Researcher: The target is alkylmercury lyase from Mycobacteriaceae: MADQFANAPESPATAAQQLPPTIRELHRAVLRRFLDHGRCHRDDLRKTANALGVELDDALYRLESDDLVHTAADGHIEVAYPFSGRPTTHIVHLTGHPPVAAMCAIDALGIPLMSGSDGVIYSADPVSQTRIQIQRHGSDWIWQPASAVVVISRTDCCGTLANTACESITFHTTAQDAQAHLDSHPELRGVILGQADAIAVAASVFGSLLAADQTTSPD

The starting nanobody, numbered sequentially, is: QVQLQESGGGLVQPGGSLRLSCSASGSIFNLFSMGWYRQALGKQRELVANINVQGGTDYIDSVKGRFTISRDNAKNMVYLQMNSLKPEDTAVYFCNALYIDPRNILDFEEYWGQGTQVTVSS

The predicted pose of the binder on its target:
Amino acid sequence: MADQFANAPESPATAAQQLPPTIRELHRAVLRRFLDHGRCHRDDLRKTANALGVELDDALYRLESDDLVHTAADGHIEVAYPFSGRPTTHIVHLTGHPPVAAMCAIDALGIPLMSGSDGVIYSADPVSQTRIQIQRHGSDWIWQPASAVVVISRTDCCGTLANTACESITFHTTAQDAQAHLDSHPELRGVILGQADAIAVAASVFGSLLAADQTTSPD
Amino acid sequence: QVQLQESGGGLVQPGGSLRLSCSASGSIFNLFSMGWYRQALGKQRELVANINVQGGTDYIDSVKGRFTISRDNAKNMVYLQMNSLKPEDTAVYFCNALYIDPRNILDFEEYWGQGTQVTVSS
């Protein structure tokens, strides 16, 4: 593992499980705002925070400290994994919902899994700019091109890619194209995931984020 | 900490069959996604087939319907049944094991076997 990422953020599922119950409910409210509206502003959360009895600034600070939600200076939520409040190359259109941006390739796969919804993911190979489209219908996934794969990569040196980890998790049109990408970037250490593996990873990271909490706090 | 050893390669005529085996040493085989890659002379190594921890499989198009990947977690084995072999299947076949930590997916481990030669010729 070398000396990078001693403090790398935990996955969203792991980080969310460690939240106090009321802050976890606010986190779910952020995610539902993205599902329902494609965006979220901190002012949209005021009524929910009041109902939960939490101070909104403190709750958002905690969510940012756990790398779950990041708020811009003007109050818009720029990041709420798996969602991006900023444009990205990954657009997810769930049936019955507005289009929403995903942070990275695994996040894009995670959105339909987290919501339990069918939909279409629009993305591209970052090297060739070839369009990649993935349709989900229940448990069936149709990838176009059918040869498409995912790369998960990290740098072995200090730095730059830790701040842009989602640019290190990408769709590629073929395993051969993915390998060529990794070969042309010797600073990266990466692995190529087939479609079933990529979906399983996305499910493990995001699938439970909106699940009801069995340990409700009224007790 | 995981060591992989392939076996079952050899010379076969077109249309023939071979079964590759990969034994894994190490304590946590059932946490690894297992796969077969191949590398023909002068070409890049390519994914052939993969089987994840839940039993989901992926195959490249050129082998679908002809190759079957399977795993036996009790024996720490992964297999590739190769039927209807063609000359273009000639390659060194490598077993691959991949672990991705669900707590941090940038914390992954990958292991490779030494490879076994498959030659399909008339």
């Amino acid at each position: 593992m070398a000396d990078q990422f001693a403090n790398a953020p935990e996955s969203p599922a792991t980080a969310a499980q460690q939240l106090p119950p009321t802050i976890r409910e606010l986190h779910r409210a952020v995610l539902r705002r993205f599902l329902d509206h494609g965006r979220c502003h901190r002012d949209d959360l005021r009524k929910t925070a009041n109902a939960l009895g939490v101070e909104l600034d403190d709750a958002l600070y905690r969510l940012e400290s756990d790398d779950l939600v990041h708020t811009a200076a003007d109050g818009h939520i720029e990041v709420a994994y798996p969602f991006s409040g900023r444009p990205t190359t990954h657009i997810v259109h769930l049936t019955g919902h507005p289009p929403v941006a995903a942070m990275c390739a695994i996040d894009a796969l995670g959105i339909p899994l987290m919501s339990g919804s069918d939909g279409v993911i629009y993305s591209a190979d970052p090297v060739s700019q070839t369009r990649i489209q993935i349709q989900r219908h229940g448990s069936d996934w149709i990838w176009q091109p059918a040869s498409a794969v995912v790369v998960i990569s990290r740098t072995d040196c200090c730095g730059t890619l830790a701040n842009t980890a989602c640019e290190s998790i990408t769709f590629h049109t073929t395993a051969q194209d993915a390998q060529a990408h990794l070969d042309s970037h010797p600073e990266l250490r990466g692995v190529i995931l087939g479609q079933a593996d990529a979906i399983a990873v996305a499910a493990s990271v995001f699938g439970s984020l909106l699940a009801a909490d069995q340990t409700t706090s009224p007790d | 900490q995981v060591q992989l050893q392939e076996s079952g390669g050899g010379l076969v005529q077109p249309g023939g069959s071979l079964r590759l085996s990969c034994s894994a040493s190490g304590s946590i085989f059932n946490l690894f996604s297992m796969g077969w890659y191949r590398q023909a002379l002068g070409k890049q190594r390519e994914l052939v087939a993969n089987i994840n921890v839940q039993g989901g499989t992926d195959y490249i198009d050129s082998v679908k319907g002809r190759f079957t990947i399977s795993r036996d977690n009790a024996k720490n084995m992964v297999y590739l049944q190769m039927n209807s072999l063609k000359p273009e299947d000639t390659a060194v076949y490598f077993c691959n094991a991949l672990y991705i930590d669900p707590r941090n997916i940038l914390d992954f481990e990958e292991y490779w076997g030494q490879g076994t030669q498959v030659t399909v010729s008339s």

Modeller: All structures and binding effects here are computed, not measured.

Researcher: Is the nanobody's G56A/I100K variant predicted to strengthen or weaken binding?

Modeller: Predicted to weaken it greatly, with no reliable pose. Gly56 only grazes target Ala196, but Ile100 in CDR3 packs against target Leu193 and Val201. Lysine probably suits that hydrophobic patch poorly, though neither mutation is isolated.

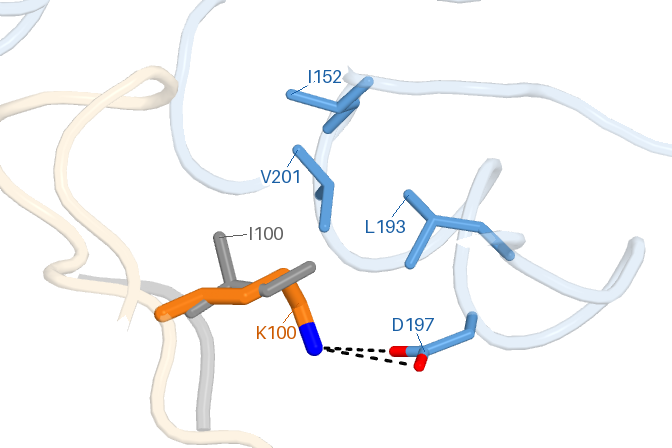
I100K beside target Leu193 and Val201, with the old side chain gray, the new one orange and target residues blue. Dashes in these pictures mark polar contacts in a single prediction; a bond that most other predictions lack is treated as absent in the text.

Researcher: What's the verdict on D58G/L106R?

Modeller: Very unfavourable for predicted binding, and no convincing pose emerges. Asp58 in CDR2 hydrogen-bonds to the target backbone at Gln195 and Ala196, which glycine has no side chain to do. Leu106 in CDR3 bonds through its backbone to target Arg154, which another arginine might repel.

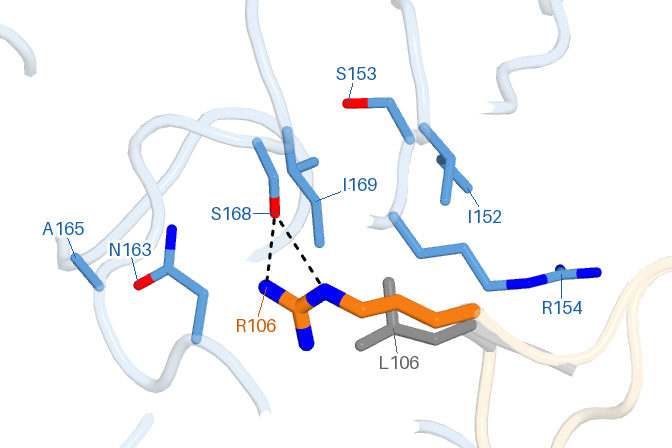
L106R near target Ile152, Arg154 and Ile169.

Researcher: Tell me what S33H/P102F does to affinity.

Modeller: Lowers it sharply in the prediction. His33 in CDR1 keeps serine's hydrogen bond to target Asp197 and adds packing there. Phe102 in CDR3 keeps proline's backbone bond to target Ser11 and reaches target Ser204. These contacts don't explain the drop.

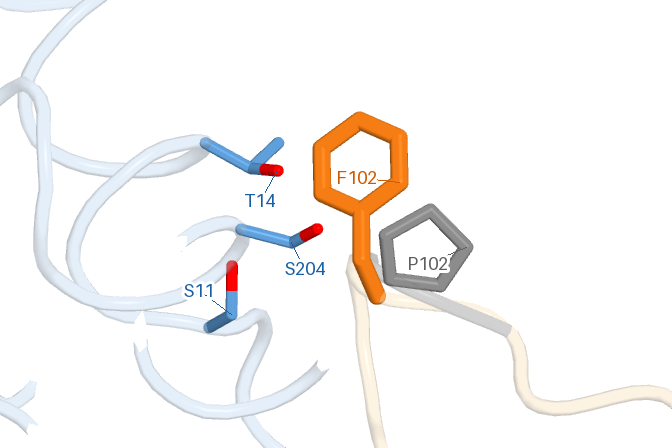
P102F with target Ser11, Thr14 and Ser204.

Researcher: Compared with the parent, does R103L/F108T improve binding?

Modeller: No, predicted binding declines steeply, and the pose is uncertain. In the parent's CDR3, Arg103 pairs backbones with target Ser11 and rests on Thr14, while Phe108 lies against target Ile152, Arg154 and Arg189 through Val191. Threonine may be too small to replace that ring, though R103L could contribute.

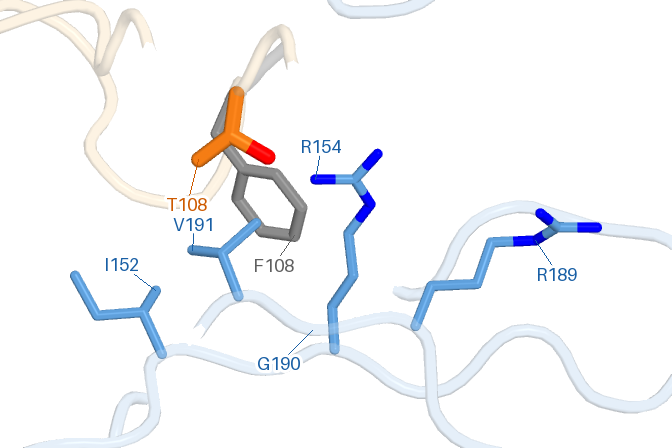
F108T among target Ile152, Arg154 and Val191.

Researcher: Should F108E/E110W strengthen or weaken binding?

Modeller: It's predicted to weaken it greatly, leaving no dependable pose. Glutamate puts a charge where Phe108 covers hydrophobic surface, and bulky tryptophan replaces Glu110, which leans on target Val191. Either could be responsible.

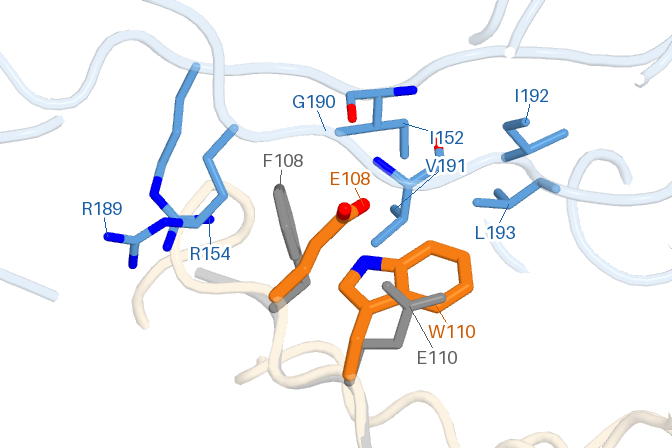
F108E/E110W laid onto the earlier design's pose, near target Ile152, Arg189 and Val191.

Researcher: What's the verdict on P102L?

Modeller: Neutral; predicted binding is about unchanged. Leucine keeps the backbone bond to target Ser11 and packs against target Val201 and Ser204, but the binder's Ile100 loses its hold on Val201. That looks like an even trade, so the starting design remains the parent.

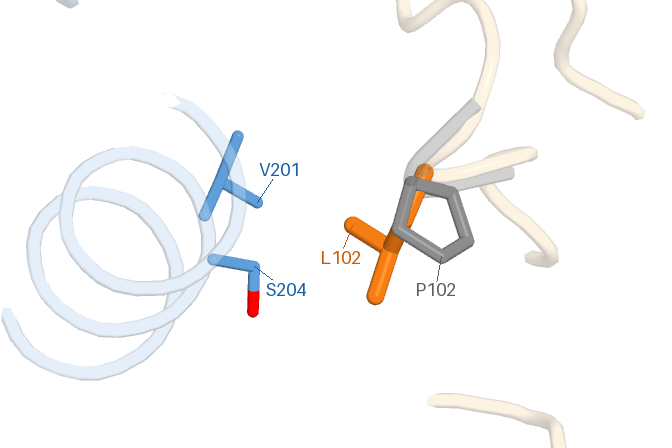
P102L beside target Val201 and Ser204.

Researcher: Tell me what D58R/L106F does to affinity.

Modeller: Lowers it substantially, as modelled. Arg58 loses aspartate's hydrogen bonds and only brushes target Ala146 and Ala196. Phe106 packs on target Ile152 through Arg154 and Ile169, but gives up the backbone bond to Arg154. The new packing apparently cannot offset those losses.

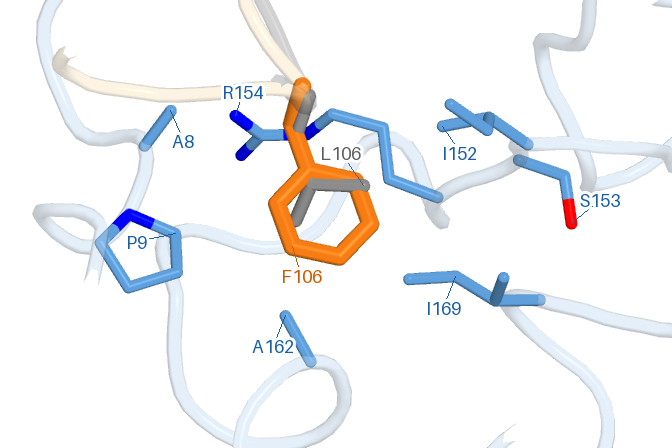
L106F with target Ile152, Ser153, Arg154 and Ile169.

Researcher: Does F108W bind better than the parent?

Modeller: No, predicted binding is on a par. Tryptophan keeps phenylalanine's partners and adds target Ser153. Framework Gln44 and Leu47 gain contacts with target Asp183 and Ala175, while the binder's Glu110 slips off Val191. The site seems to accept either aromatic ring, and Phe108 stays.

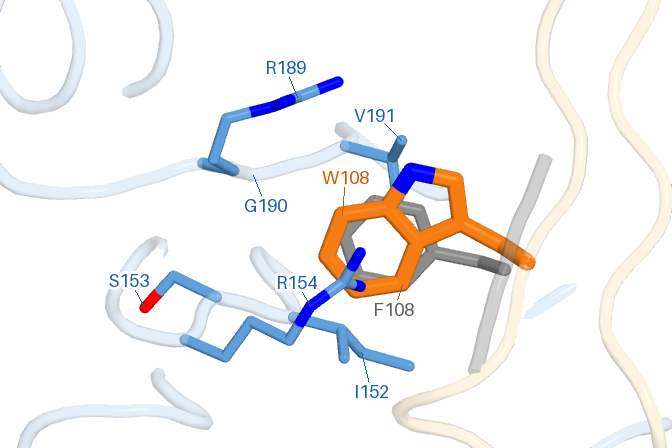
F108W against target Ile152, Ser153, Arg154 and Val191.

Researcher: Is N52M/D58Y predicted to strengthen or weaken binding?

Modeller: To weaken it severely, with no trustworthy pose. Asn52 in CDR2 sits lightly by target Ala196, Asp197 and Ala200, where methionine may be too long. Tyrosine also replaces the hydrogen-bonding Asp58, so the cause is ambiguous.

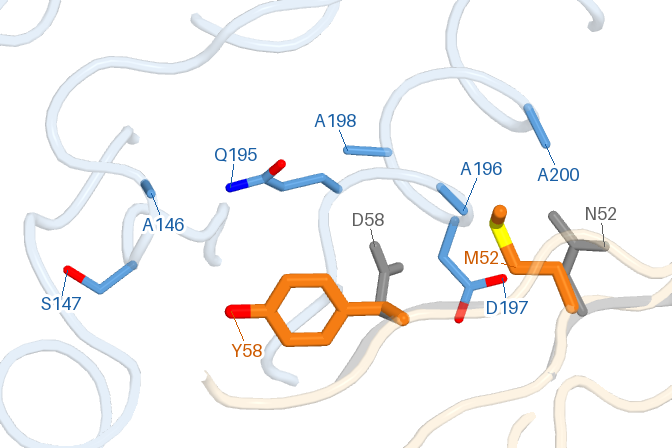
N52M/D58Y laid onto the earlier design's pose, near target Gln195, Ala196, Asp197 and Ala200.

Researcher: And the verdict on N52K?

Modeller: Very unfavourable: predicted binding is much weaker and the pose unresolved. Lysine might be expected to pair with target Asp197, yet this mutation alone does the damage. With the methionine result, that suggests little room for long side chains, however light asparagine's contacts are.

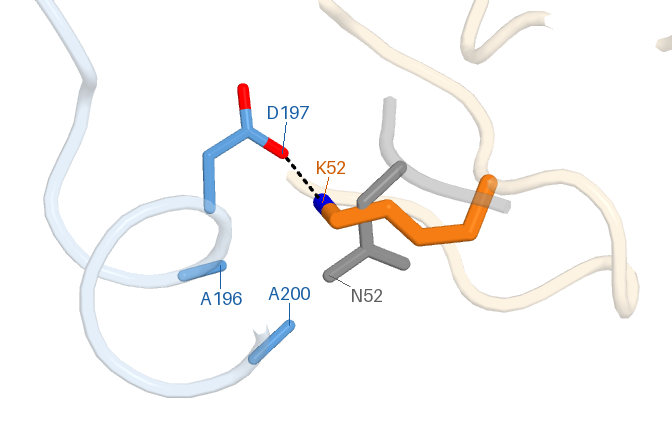
N52K near target Ala196, Asp197 and Ala200.

Researcher: Tell me what E109D/E110Q does to affinity.

Modeller: Raises it in the prediction, making this the new parent. In CDR3, Glu109 has no steady contact, and Asp109 just grazes target Arg189. Gln110 packs on target Val191 as glutamate does, and framework Leu47 gains target Ala175. A neutral amide may sit more comfortably beside valine, but the mutations aren't separated.

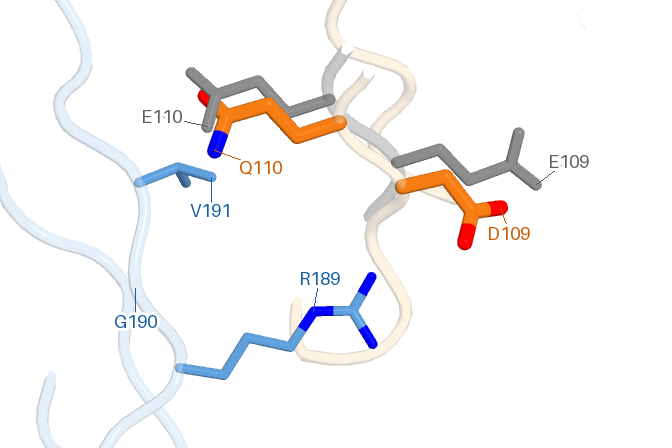
E109D/E110Q beside target Arg189, Gly190 and Val191.

Researcher: Compared with that parent, does N50L improve binding?

Modeller: No, predicted binding declines. Asn50 in CDR2 hydrogen-bonds to target Asp197, whereas leucine only skims target Ile192 through Gly194. The binder's Asn52 picks up packing on Asp197, but Asp58 loses packing on target Gln195 and Ala196 and its bond to Ala196. In this parent, Asn50 seems to support a polar network.

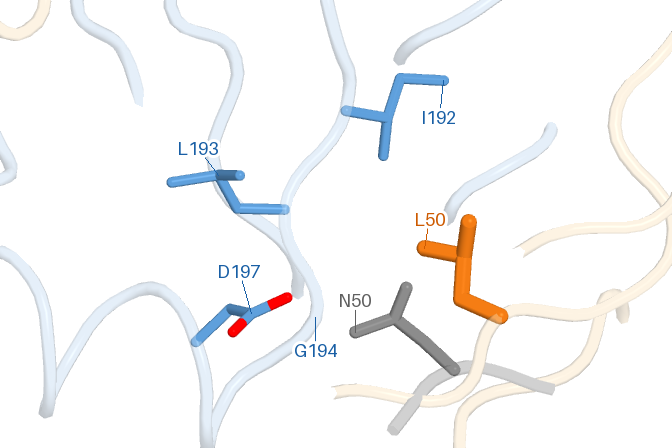
N50L near target Ile192, Leu193, Gly194 and Asp197.

Researcher: Should G56S/D58Y strengthen or weaken binding?

Modeller: It's predicted to strengthen it, and both mutations carry forward. Ser56, like glycine, hardly meets target Ala196. Tyr58 trades aspartate's bonds for one to the target's Ser147 backbone and packs against Ser147, Val149 and Gly194, while framework Gln44 settles on target Asp183. Tyrosine's reach and ring plausibly help, though Ser56 may contribute. The earlier D58Y loss may therefore reflect Met52 or the different parent.

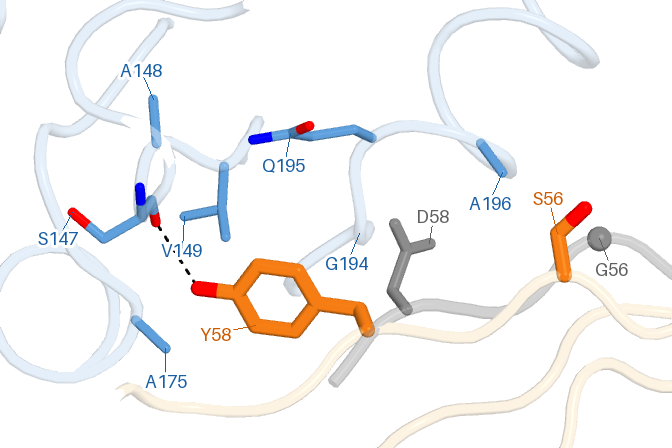
G56S/D58Y with target Ser147, Val149, Gly194 and Ala196.

Researcher: What's the verdict on L106V/D107E?

Modeller: Unfavourable, with weaker predicted binding. Val106 keeps the backbone bond to target Arg154, and Glu107 packs on that arginine, which aspartate scarcely reaches. The binder's Pro102 gains target Ser204, but Asn104 loses its bond to the target's Pro9 backbone. A shift in CDR3 may outweigh the added contacts.

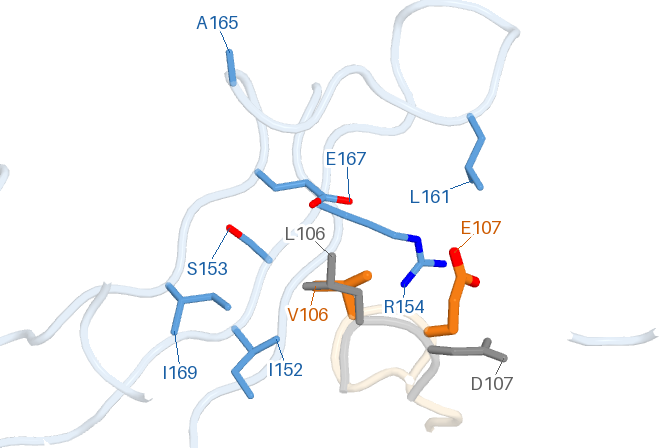
L106V/D107E near target Ile152, Arg154 and Ile169.

Researcher: Tell me what Y58D/Q110E does to affinity.

Modeller: Lowers computed affinity sharply. Asp58 regains its bonds to the target backbone at Gln195 and Ala196, but tyrosine's contacts with Ser147 and Val149 disappear. Glu110 packs on target Val191, which Gln110 only grazes in this parent, while framework Gln44 and Leu47 lose their packing. That supports keeping Tyr58 and Gln110, without showing which matters more.

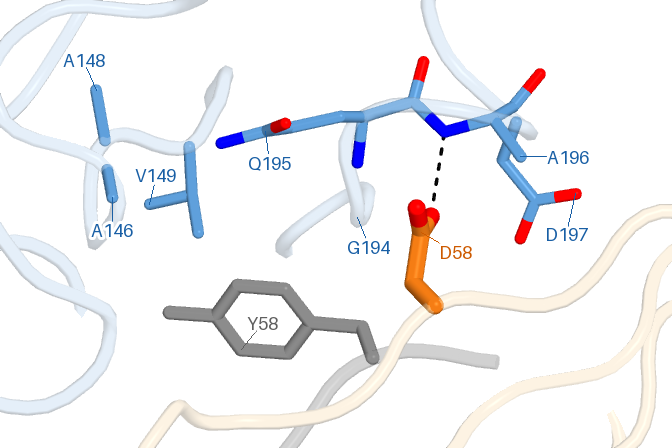
Y58D near target Val149, Gly194, Gln195 and Ala196.

Researcher: Does N104V/L106I improve on the parent's binding?

Modeller: No, predicted binding falls a long way. Val104 cannot make asparagine's side-chain bond to the target's Pro9 backbone and loses its packing there. Ile106 keeps the bond to target Arg154 and adds Ile169, but the binder's Ile105 comes away from target Ile106 and Ile152, and Tyr58 stops packing on Ser147. Two beta-branched newcomers may distort CDR3.

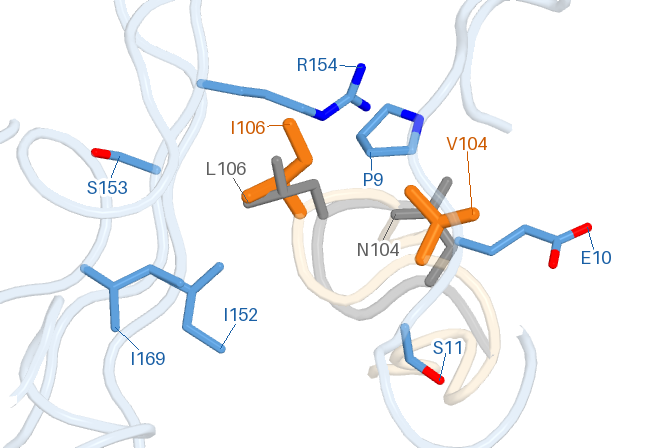
N104V/L106I with target Pro9, Arg154 and Ile169.

Researcher: On the current parent, is N50L predicted to strengthen or weaken binding?

Modeller: Predicted to strengthen it, so it is kept. With Ser56 and Tyr58 present, Asn50 only brushes target Asp197, and leucine again lies lightly against target Ile192 through Gly194. There is probably little polar network left to lose, so a hydrophobic side chain can suit this spot, although such faint contacts don't fully explain the gain.

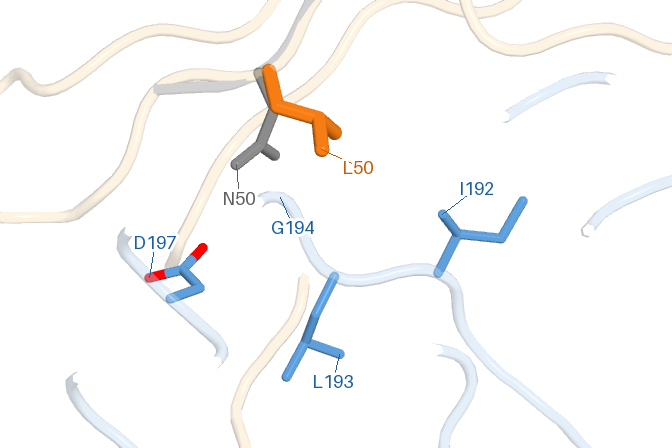
N50L beside target Ile192, Leu193, Gly194 and Asp197.

Researcher: Which design is best overall?

Modeller: The one carrying N50L/G56S/D58Y/E109D/E110Q, with a confidently modelled interface and far better predicted binding than the start: QVQLQESGGGLVQPGGSLRLSCSASGSIFNLFSMGWYRQALGKQRELVALINVQGSTYYIDSVKGRFTISRDNAKNMVYLQMNSLKPEDTAVYFCNALYIDPRNILDFDQYWGQGTQVTVSS

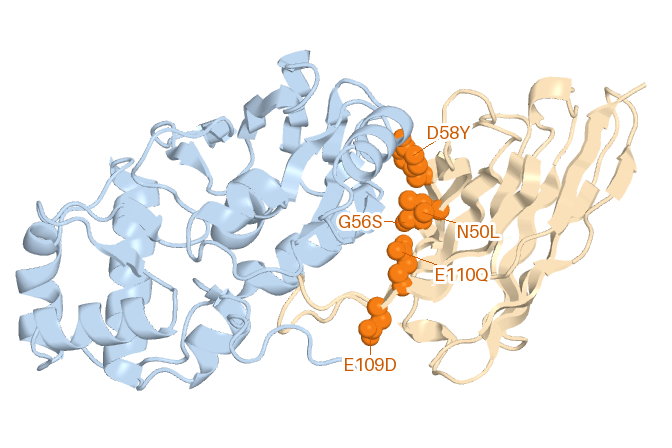
The final complex, with the target pale blue, the binder pale orange and side chains that differ from the start as orange spheres.

Researcher: What does this target want from a binder?

Modeller: The predictions favour a hydrophobic CDR3: Leu98 on target Val191, Ile100 on Leu193 and Val201, Ile105 on Ile106, Ile152 and Val201, and an aromatic at 108 over Ile152 and Arg189 through Val191. Hydrogen bonds hold that loop, from the binder's 102 and 103 backbones to target Ser11, from Asn104 to Pro9, and from the Leu106 backbone to Arg154.

Around it, they favour Ser33 bonding to target Asp197, framework Gln44, Glu46 and Leu47 meeting target Asp183, Gln176 and Ala175, and the binder pairs Ser56 with Tyr58 and Asp109 with Gln110. Position 50 prefers asparagine alongside Gly56 and Asp58, but leucine alongside Ser56 and Tyr58.

They argue against long side chains at 52 and, less certainly because those mutations come in pairs, against charge at 100, small or charged residues at 108, and replacing Asn104 or Leu106. Extra packing that displaces existing contacts is no dependable route to better predicted binding.